# Minibinder swaps against a UspA domain-containing protein

An isoleucine on a surface loop was the landmark of this site, offering a hydrophobic side chain near the open edge of a β-sheet. The target was a UspA domain-containing protein from Pseudomonadota, and the binder was a 69-residue miniprotein. Nothing was assayed: all structures and binding effects were computed.

Target sequence: MKILLPVDGSECSLRAVDHLITHVSWFRDVPEIHLLHVHAPIPIGRVQAHVGKETLHAYYLEEGQEHLAAAQKKLDAAGRFHTTHIHVGQPAEVIARVAGDLACDLIVMGSHGWGGIAGLVMGSVASRTLHLAPCPVLLVK

Starting binder: QNKLYFEPPPDEFMDIMFAAAEEGSEEAIKNGLRELVKKDFSDNALLNFGVMLELPEEEVKEIIKEVRQ

A model of the two together, with the target as the first chain:
């Protein structure tokens, strides 16, 4: 069983990690865990065109690793092997594409990202991921 | 032990984006976007271009429609 676990470092995304860790024993076989961070494209501005492709790639990689760090720490502490992925793009679209490319059986993710809005059932990334996903989505509150 | 995969934006996309940014005019940025549309880059990639070069989403969508008609 392949599980995609998108995280943005928010408390809600980390609760999704905790939920998966707590319930791993419900799966017949140990799941193959794919931890994913989707970095939003940064505005580079017309003045910063000289920074170059390599610098921008290093920036996305370094920030992506920072956003993954807490989730990785939780999985490592639980003794769970995982593969990590950093992509750049629109979150829901990349989540759905990566789930398809990896042939994931399940997406486990937080219902909200950073700055969740009181009274909302789920955030825009979660609702759009449900629309696009090629597989079932487990939303964790 | 644990593996990391990083997928940056494609080289051709980045080359067109940086060339447009280096010229810096609004017309140059819009022309860079038109080139990406003609090269059949996905709508997701086209929206990313707008974010990176601060072209409003509505203008991105207008240009996509214009080039594809």
């Amino acid at each position: 069983m392949k599980i995609l676990l998108p995280v943005d470092g928010s408390e809600c995304s980390l609760r999704a990690v905790d939920h998966l860790i707590t319930h791993v024993s419900w799966f017949r076989d140990v799941p193959e865990i794919h931890l994913l961070h989707v970095h939003a494209p940064i505005p580079i501005g017309r003045v910063q065109a000289h920074v170059g492709k390599e610098t921008l790639h290093a920036y996305y990689l370094e920030e992506g690793q920072e956003h993954l760090a807490a989730a990785q720490k939780k999985l490592d502490a639980a003794g769970r092997f995982h593969t990590t992925h950093i992509h750049v793009g629109q979150p829901a679209e990349v989540i759905a594409r990566v789930a398809g490319d990896l042939a994931c059986d399940l997406i486990v993710m937080g219902s909200h990202g950073w700055g969740g809005i009181a009274g909302l059932v789920m955030g825009s990334v979660a609702s759009r991921t449900l629309h696009l996903a090629p597989c079932p989505v487990l939303l964790v509150k | 032990q644990n593996k990391l995969y990083f997928e940056p934006p494609p080289d051709e996309f980045m080359d067109i984006m940086f060339a447009a940014a280096e010229e810096g005019s609004e017309e140059a940025i819009k022309n860079g976007l038109r080139e990406l549309v003609k090269k059949d880059f996905s709508d997701n990639a086209l929206l990313n271009f707008g974010v990176m070069l601060e072209l409003p989403e509505e203008e991105v969508k207008e240009i996509i429609k214009e080039v594809r008609q």

The binder's strand paired with target Thr84 and Ile86. Its first helix lay against target Lys53 and the landmark Ile44, and its third helix met target Pro41 and Gln90. Each design applied swaps to the reference, meaning the best binder so far, and only improvements were carried forward.

## Glu7Asp

Glu7Asp yielded a binder predicted to grip the target less firmly than the reference. Binder Glu7 had paired with the backbone of target Ile86, leaned on His87 and formed a salt bridge with Arg97. Aspartate keeps the charge but may have lacked the reach, although this design could not be placed reliably.

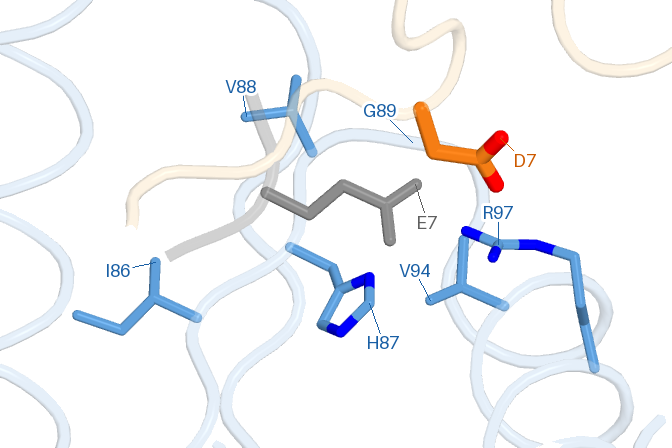
Glu7Asp overlaid on the earlier pose, with the old side chain gray, the new one orange and target residues, including Ile86, His87 and Arg97, blue. Only one of the repeated predictions is pictured each time, with dashes for its possible hydrogen bonds; the text follows the consensus of the predictions, so the two can differ.

## Asp11Glu/Ile29Arg/Asn48Thr/Met52Ile

Relative to the reference, Asp11Glu/Ile29Arg/Asn48Thr/Met52Ile made a roughly equivalent binder in the predictions. Glu11 kept the salt bridge to target Lys53, and Ile52 still met target Pro41 and the Ile44 backbone. Binder position 29 moved from target Arg46 to Ile44, while Thr48 touched target Gln90 without the former hydrogen bond. Gains and losses may have cancelled.

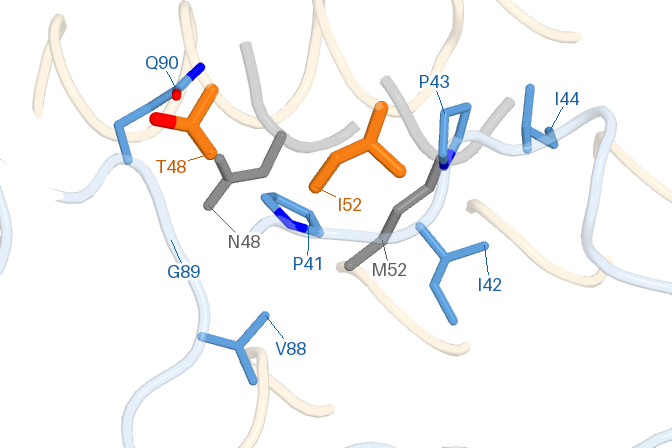
Met52Ile and Asn48Thr beside target Pro41, Ile44 and Gln90.

## Pro9Val/Ala21Phe/Gly24Ala/Asn48Thr

In the Pro9Val/Ala21Phe/Gly24Ala/Asn48Thr design, predicted binding was diminished. The original residues had touched target Val88, Ala49, Arg46, Pro41 and Gln90, but no dependable arrangement emerged for their replacements. Altered loop geometry or crowding by phenylalanine was plausible, though no single swap could be blamed.

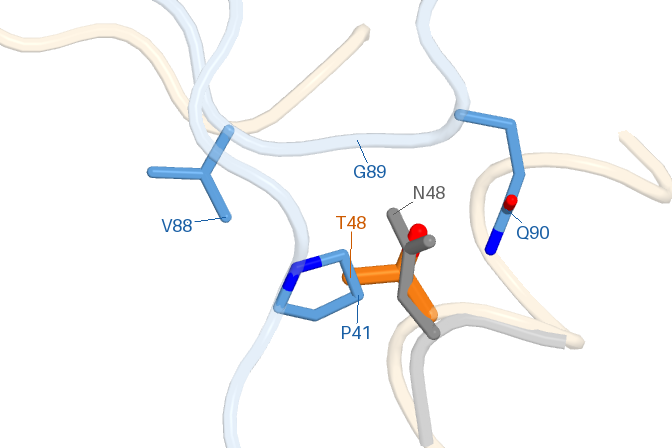
Asn48Thr near target Pro41, Gly89 and Gln90.

## Met52Lys

Our model estimated that Met52Lys greatly diminished binding. Binder Met52, in the third helix, had rested against target Pro41 and made a backbone hydrogen bond with Ile44. The new pose was uncertain, but partly burying a charge in this nonpolar patch was probably costly.

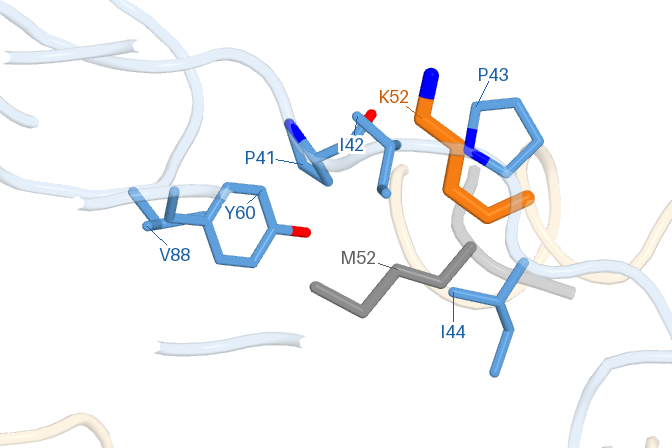
Met52Lys overlaid on the earlier pose, with target Pro41, Ile44 and Tyr60.

## Phe18Leu

Predicted binding with Phe18Leu held about level, so the reference stayed. In the first helix, leucine gave up target Ile44 and Ala49, kept Gly52 and Lys53, and reached Leu56. A smaller hydrophobic side chain apparently served as well as the ring.

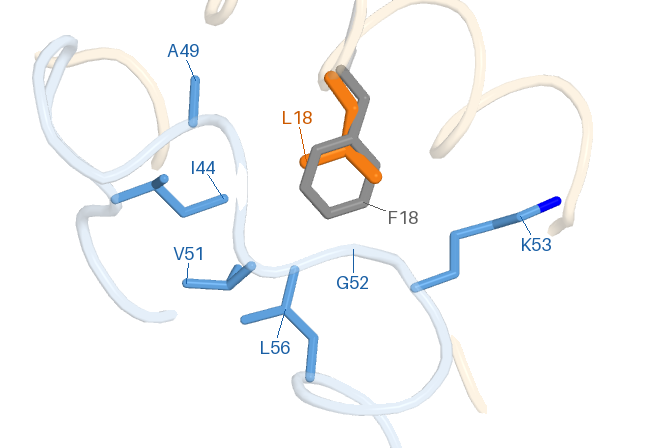
Phe18Leu among target Ile44, Ala49, Lys53 and Leu56.

## Asn44His

Asn44His yielded a binder expected to grip more firmly, and it became the reference. In the third helix, asparagine had touched only target Gln90. Histidine spread across target Gly89, Gln90 and Glu93 and hydrogen-bonded to the Gln90 backbone. Its broader polar ring probably suited this surface, even though binder Phe18 lost target Ala49.

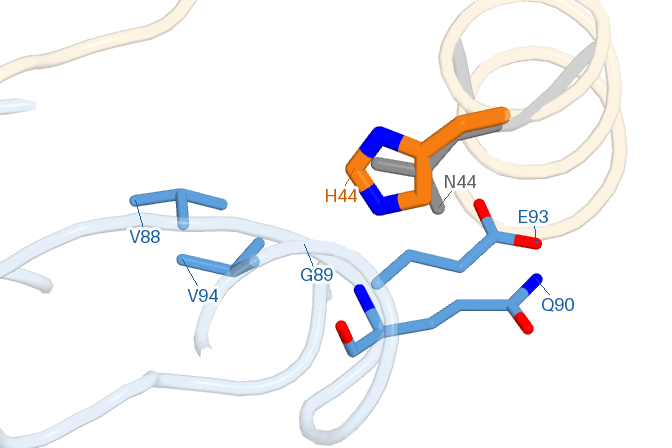
Asn44His beside target Gly89, Gln90 and Glu93.

## Val51Lys

Relative to the new reference, Val51Lys made a poorer binder in the model. Binder position 51 left target Pro41 for Gln90. Removing a compact nonpolar neighbour from the proline ring may have cost more than the flexible lysine recovered.

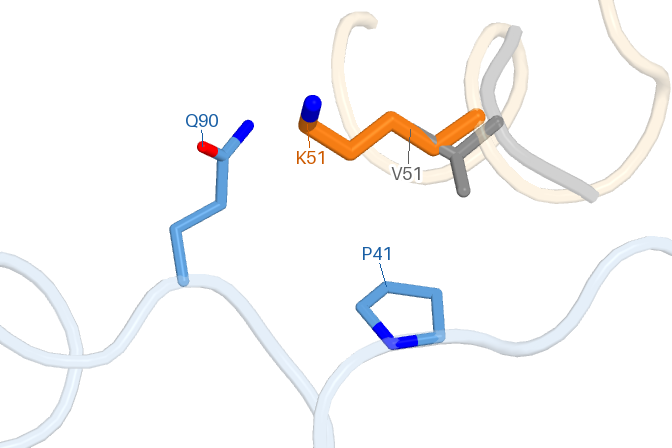
Val51Lys with target Pro41 and Gln90.

## Pro8Glu/Asp40Asn/His44Asp/Val51Ser

With Pro8Glu/Asp40Asn/His44Asp/Val51Ser, computed binding was sharply diminished. Glu8 gained a hydrogen bond to target His57, Ser51 stayed on target Pro41, and binder position 40 still had no lasting contact. Asp44 lost target Gly89 and Gln90 and remained beside the like-charged Glu93. Binder Pro9 and Met14 also lost target Val88 and Leu56, respectively. Repulsion and a loosened loop may both have contributed.

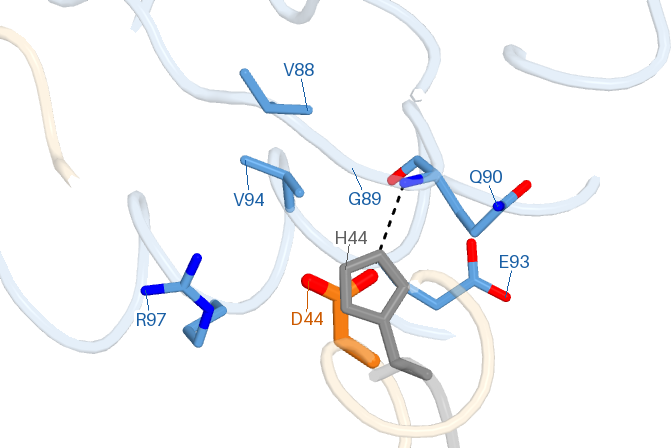
His44Asp near target Gln90, Glu93 and Arg97.

## Asn48Thr

Our model estimated that Asn48Thr alone diminished binding. Both side chains touched target Pro41, and nearby, binder Met52 gained contact with target Ile44 as binder Leu53 lost it. These shifts did not clearly explain the decline.

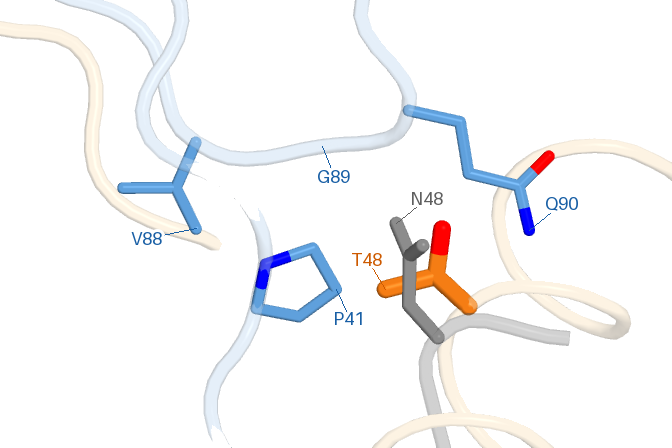
Asn48Thr beside target Pro41, Val88 and Gln90.

## Asn2Met

Predicted binding with Asn2Met worsened. Just ahead of the binder's strand, Asn2 had hydrogen-bonded to target Asp76 and the His82 backbone. Methionine lay against target Gln72 and His82 without those bonds, suggesting that the polar amide mattered more than nonpolar contact.

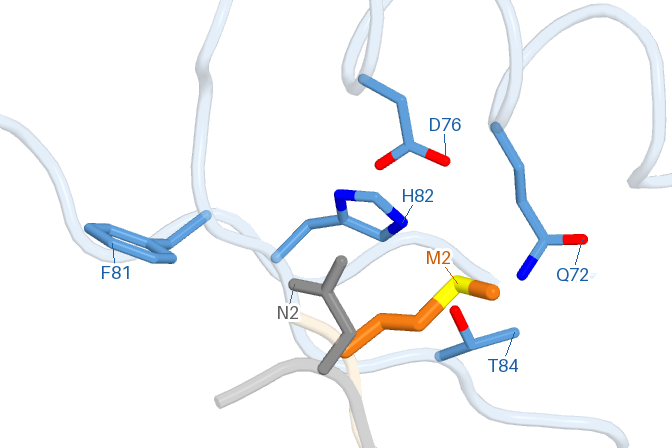
Asn2Met with target Gln72, Asp76 and His82.

## Glu7Asp with binder His44 in place

Glu7Asp yielded a binder predicted to grip far less firmly than this reference. Glu7 had again engaged target Ile86, His87 and Arg97, and again the shortened version found no trustworthy placement. Besides its shorter reach, aspartate is less suited to β-strands, which may have unsettled the pairing.

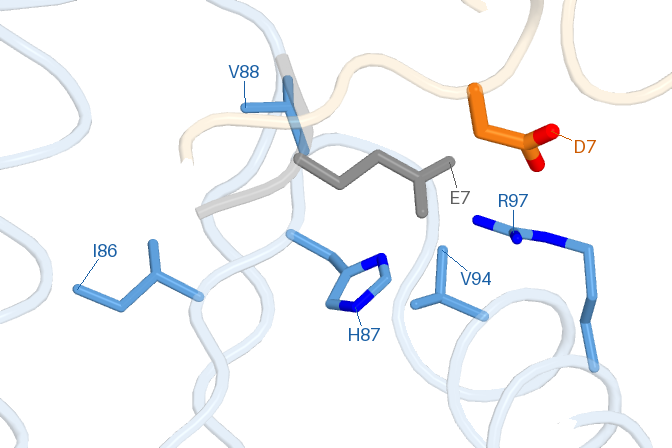
Glu7Asp overlaid on the earlier pose, near target Ile86, His87 and Arg97.

## Phe13Ala

Phe13Ala made a better binder by prediction, and this design became the reference. Neither side chain at this first-helix position steadily touched the target. Elsewhere, binder Pro9 gained target Tyr60 and binder Phe18 regained target Ala49, while some contacts with target Ile44 and Gly89 lapsed. Removing the ring may have let the helix settle differently, but the contacts left the gain unexplained.

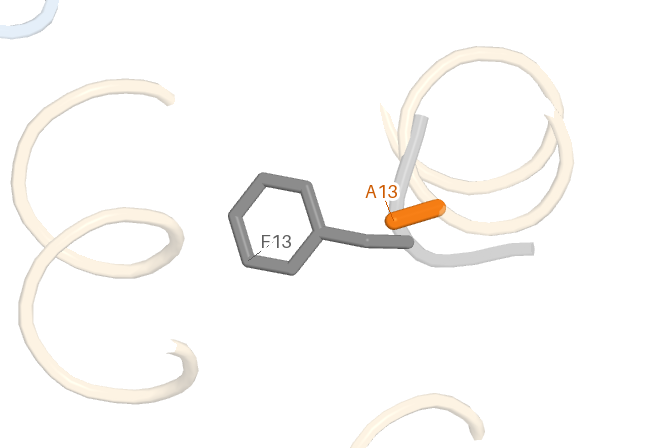
Phe13Ala, with no target residue close enough to draw.

## Asn2Leu/Tyr5Lys/Phe18Tyr/Ala21His

In the Asn2Leu/Tyr5Lys/Phe18Tyr/Ala21His design, modelled binding was diminished. Leu2 lost the amide's hydrogen bonds and only grazed target His82. Lys5 preserved the strand pairing, and His21 stayed against target Ile44. Tyr18 gained a hydrogen bond to the backbone of target Val51 but lost Ala49 and Leu56. The loss at binder position 2 echoed Asn2Met, though its share was not isolated.

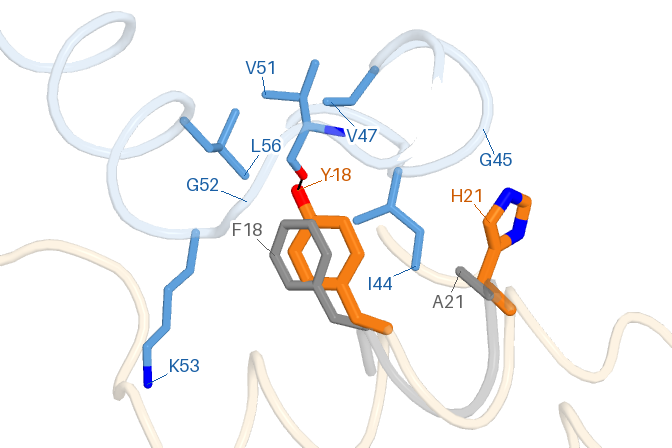
Phe18Tyr and Ala21His among target Ile44, Val51 and Lys53.

## Phe18Leu/Asn48Asp/Leu55Ile/Glu62Arg

Our model estimated that Phe18Leu/Asn48Asp/Leu55Ile/Glu62Arg boosted binding, and all four swaps entered the reference. Leu18 kept target Ile44, Ala49 and Lys53 while releasing Gly52 and Leu56, and binder Met14 and Met17 closed onto target Ile44. Asp48 stayed against target Pro41 and Gly89, with its hydrogen bond now going to the Gln90 backbone. Binder positions 55 and 62 had no persistent contact before or after. Closer enclosure of target Ile44 may have helped, but the credit belonged to the set.

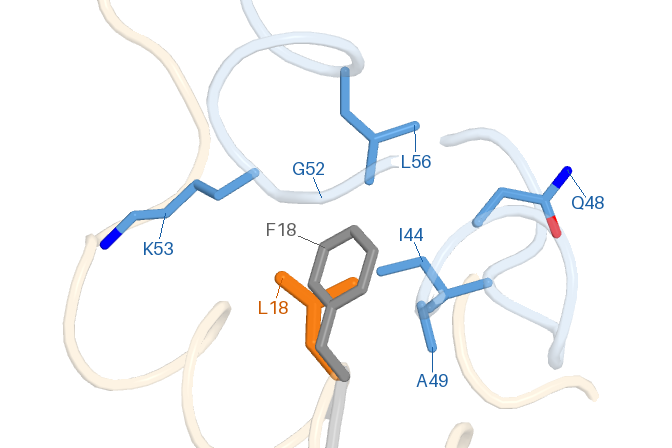
Phe18Leu beside target Ile44, Ala49 and Lys53.

## Leu4Gln/Pro8Phe/Met17Leu/Asp48Ser

Predicted binding with Leu4Gln/Pro8Phe/Met17Leu/Asp48Ser worsened greatly. Phe8 reached beyond target His57 to Leu56 and Tyr60, but Gln4 merely brushed target Gln65, Thr84 and Ile86, where leucine had nestled. Leu17 hardly reached target Ile44, and Ser48 lost the hydrogen bond to target Gln90. Loosening in several places probably outweighed the added ring.

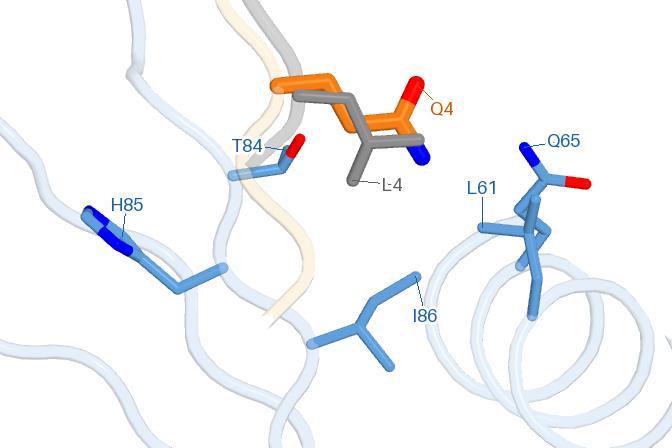
Leu4Gln near target Leu61, Gln65, Thr84 and Ile86.

## Tyr5Ile

Tyr5Ile yielded a binder predicted to grip about as firmly as the reference, and it was not kept. Isoleucine retained the backbone bonds to target Thr84 and Ile86, still touched Thr83 and added His85. This strand position seemed to work mainly through its backbone.

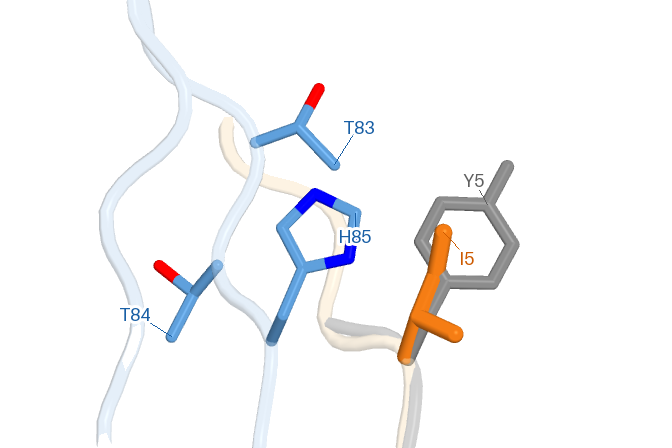
Tyr5Ile with target Thr83, Thr84 and His85.

## The resulting binder

The best design carried Phe13Ala/Phe18Leu/Asn44His/Asn48Asp/Leu55Ile/Glu62Arg. It was predicted to bind far better than the starting binder, with a confidently modelled interface.

Final binder: QNKLYFEPPPDEAMDIMLAAAEEGSEEAIKNGLRELVKKDFSDHALLDFGVMLEIPEEEVKRIIKEVRQ

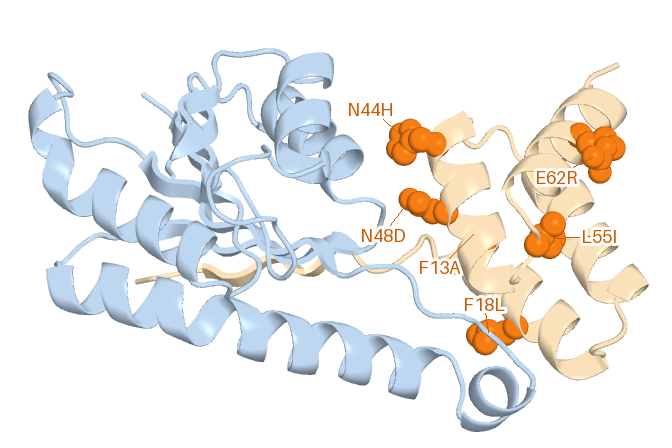
The final complex, with the target pale blue, the binder pale orange and side chains that differ from the start as orange spheres.

## What the predictions favored

The predictions favored a binder strand paired with target Thr84 and Ile86, with a hydrogen-bonding Asn2 just ahead of it. Along that strand, hydrophobic Leu4 and Phe6 covered target Ile86, position 7 preferred glutamate to aspartate, and position 5 accepted tyrosine or isoleucine.

Target Ile44 and Pro41 were best met by nonpolar side chains, supplied by binder Met14, Met17, Leu18, Ala21 and Met52, while binder Asp11 and Asp15 paired with target Lys53. Near target Gln90 and Glu93, the model favored histidine at binder position 44, with Asp48 supported only as part of a set. Away from the interface, it preferred alanine to phenylalanine at binder position 13.

The single swaps to avoid, by prediction, put lysine at binder position 51 or especially 52, aspartate at 7, threonine at 48 or methionine at 2. An acid at binder position 44 and a polar residue at 4 were also suspect, though each appeared only in combination.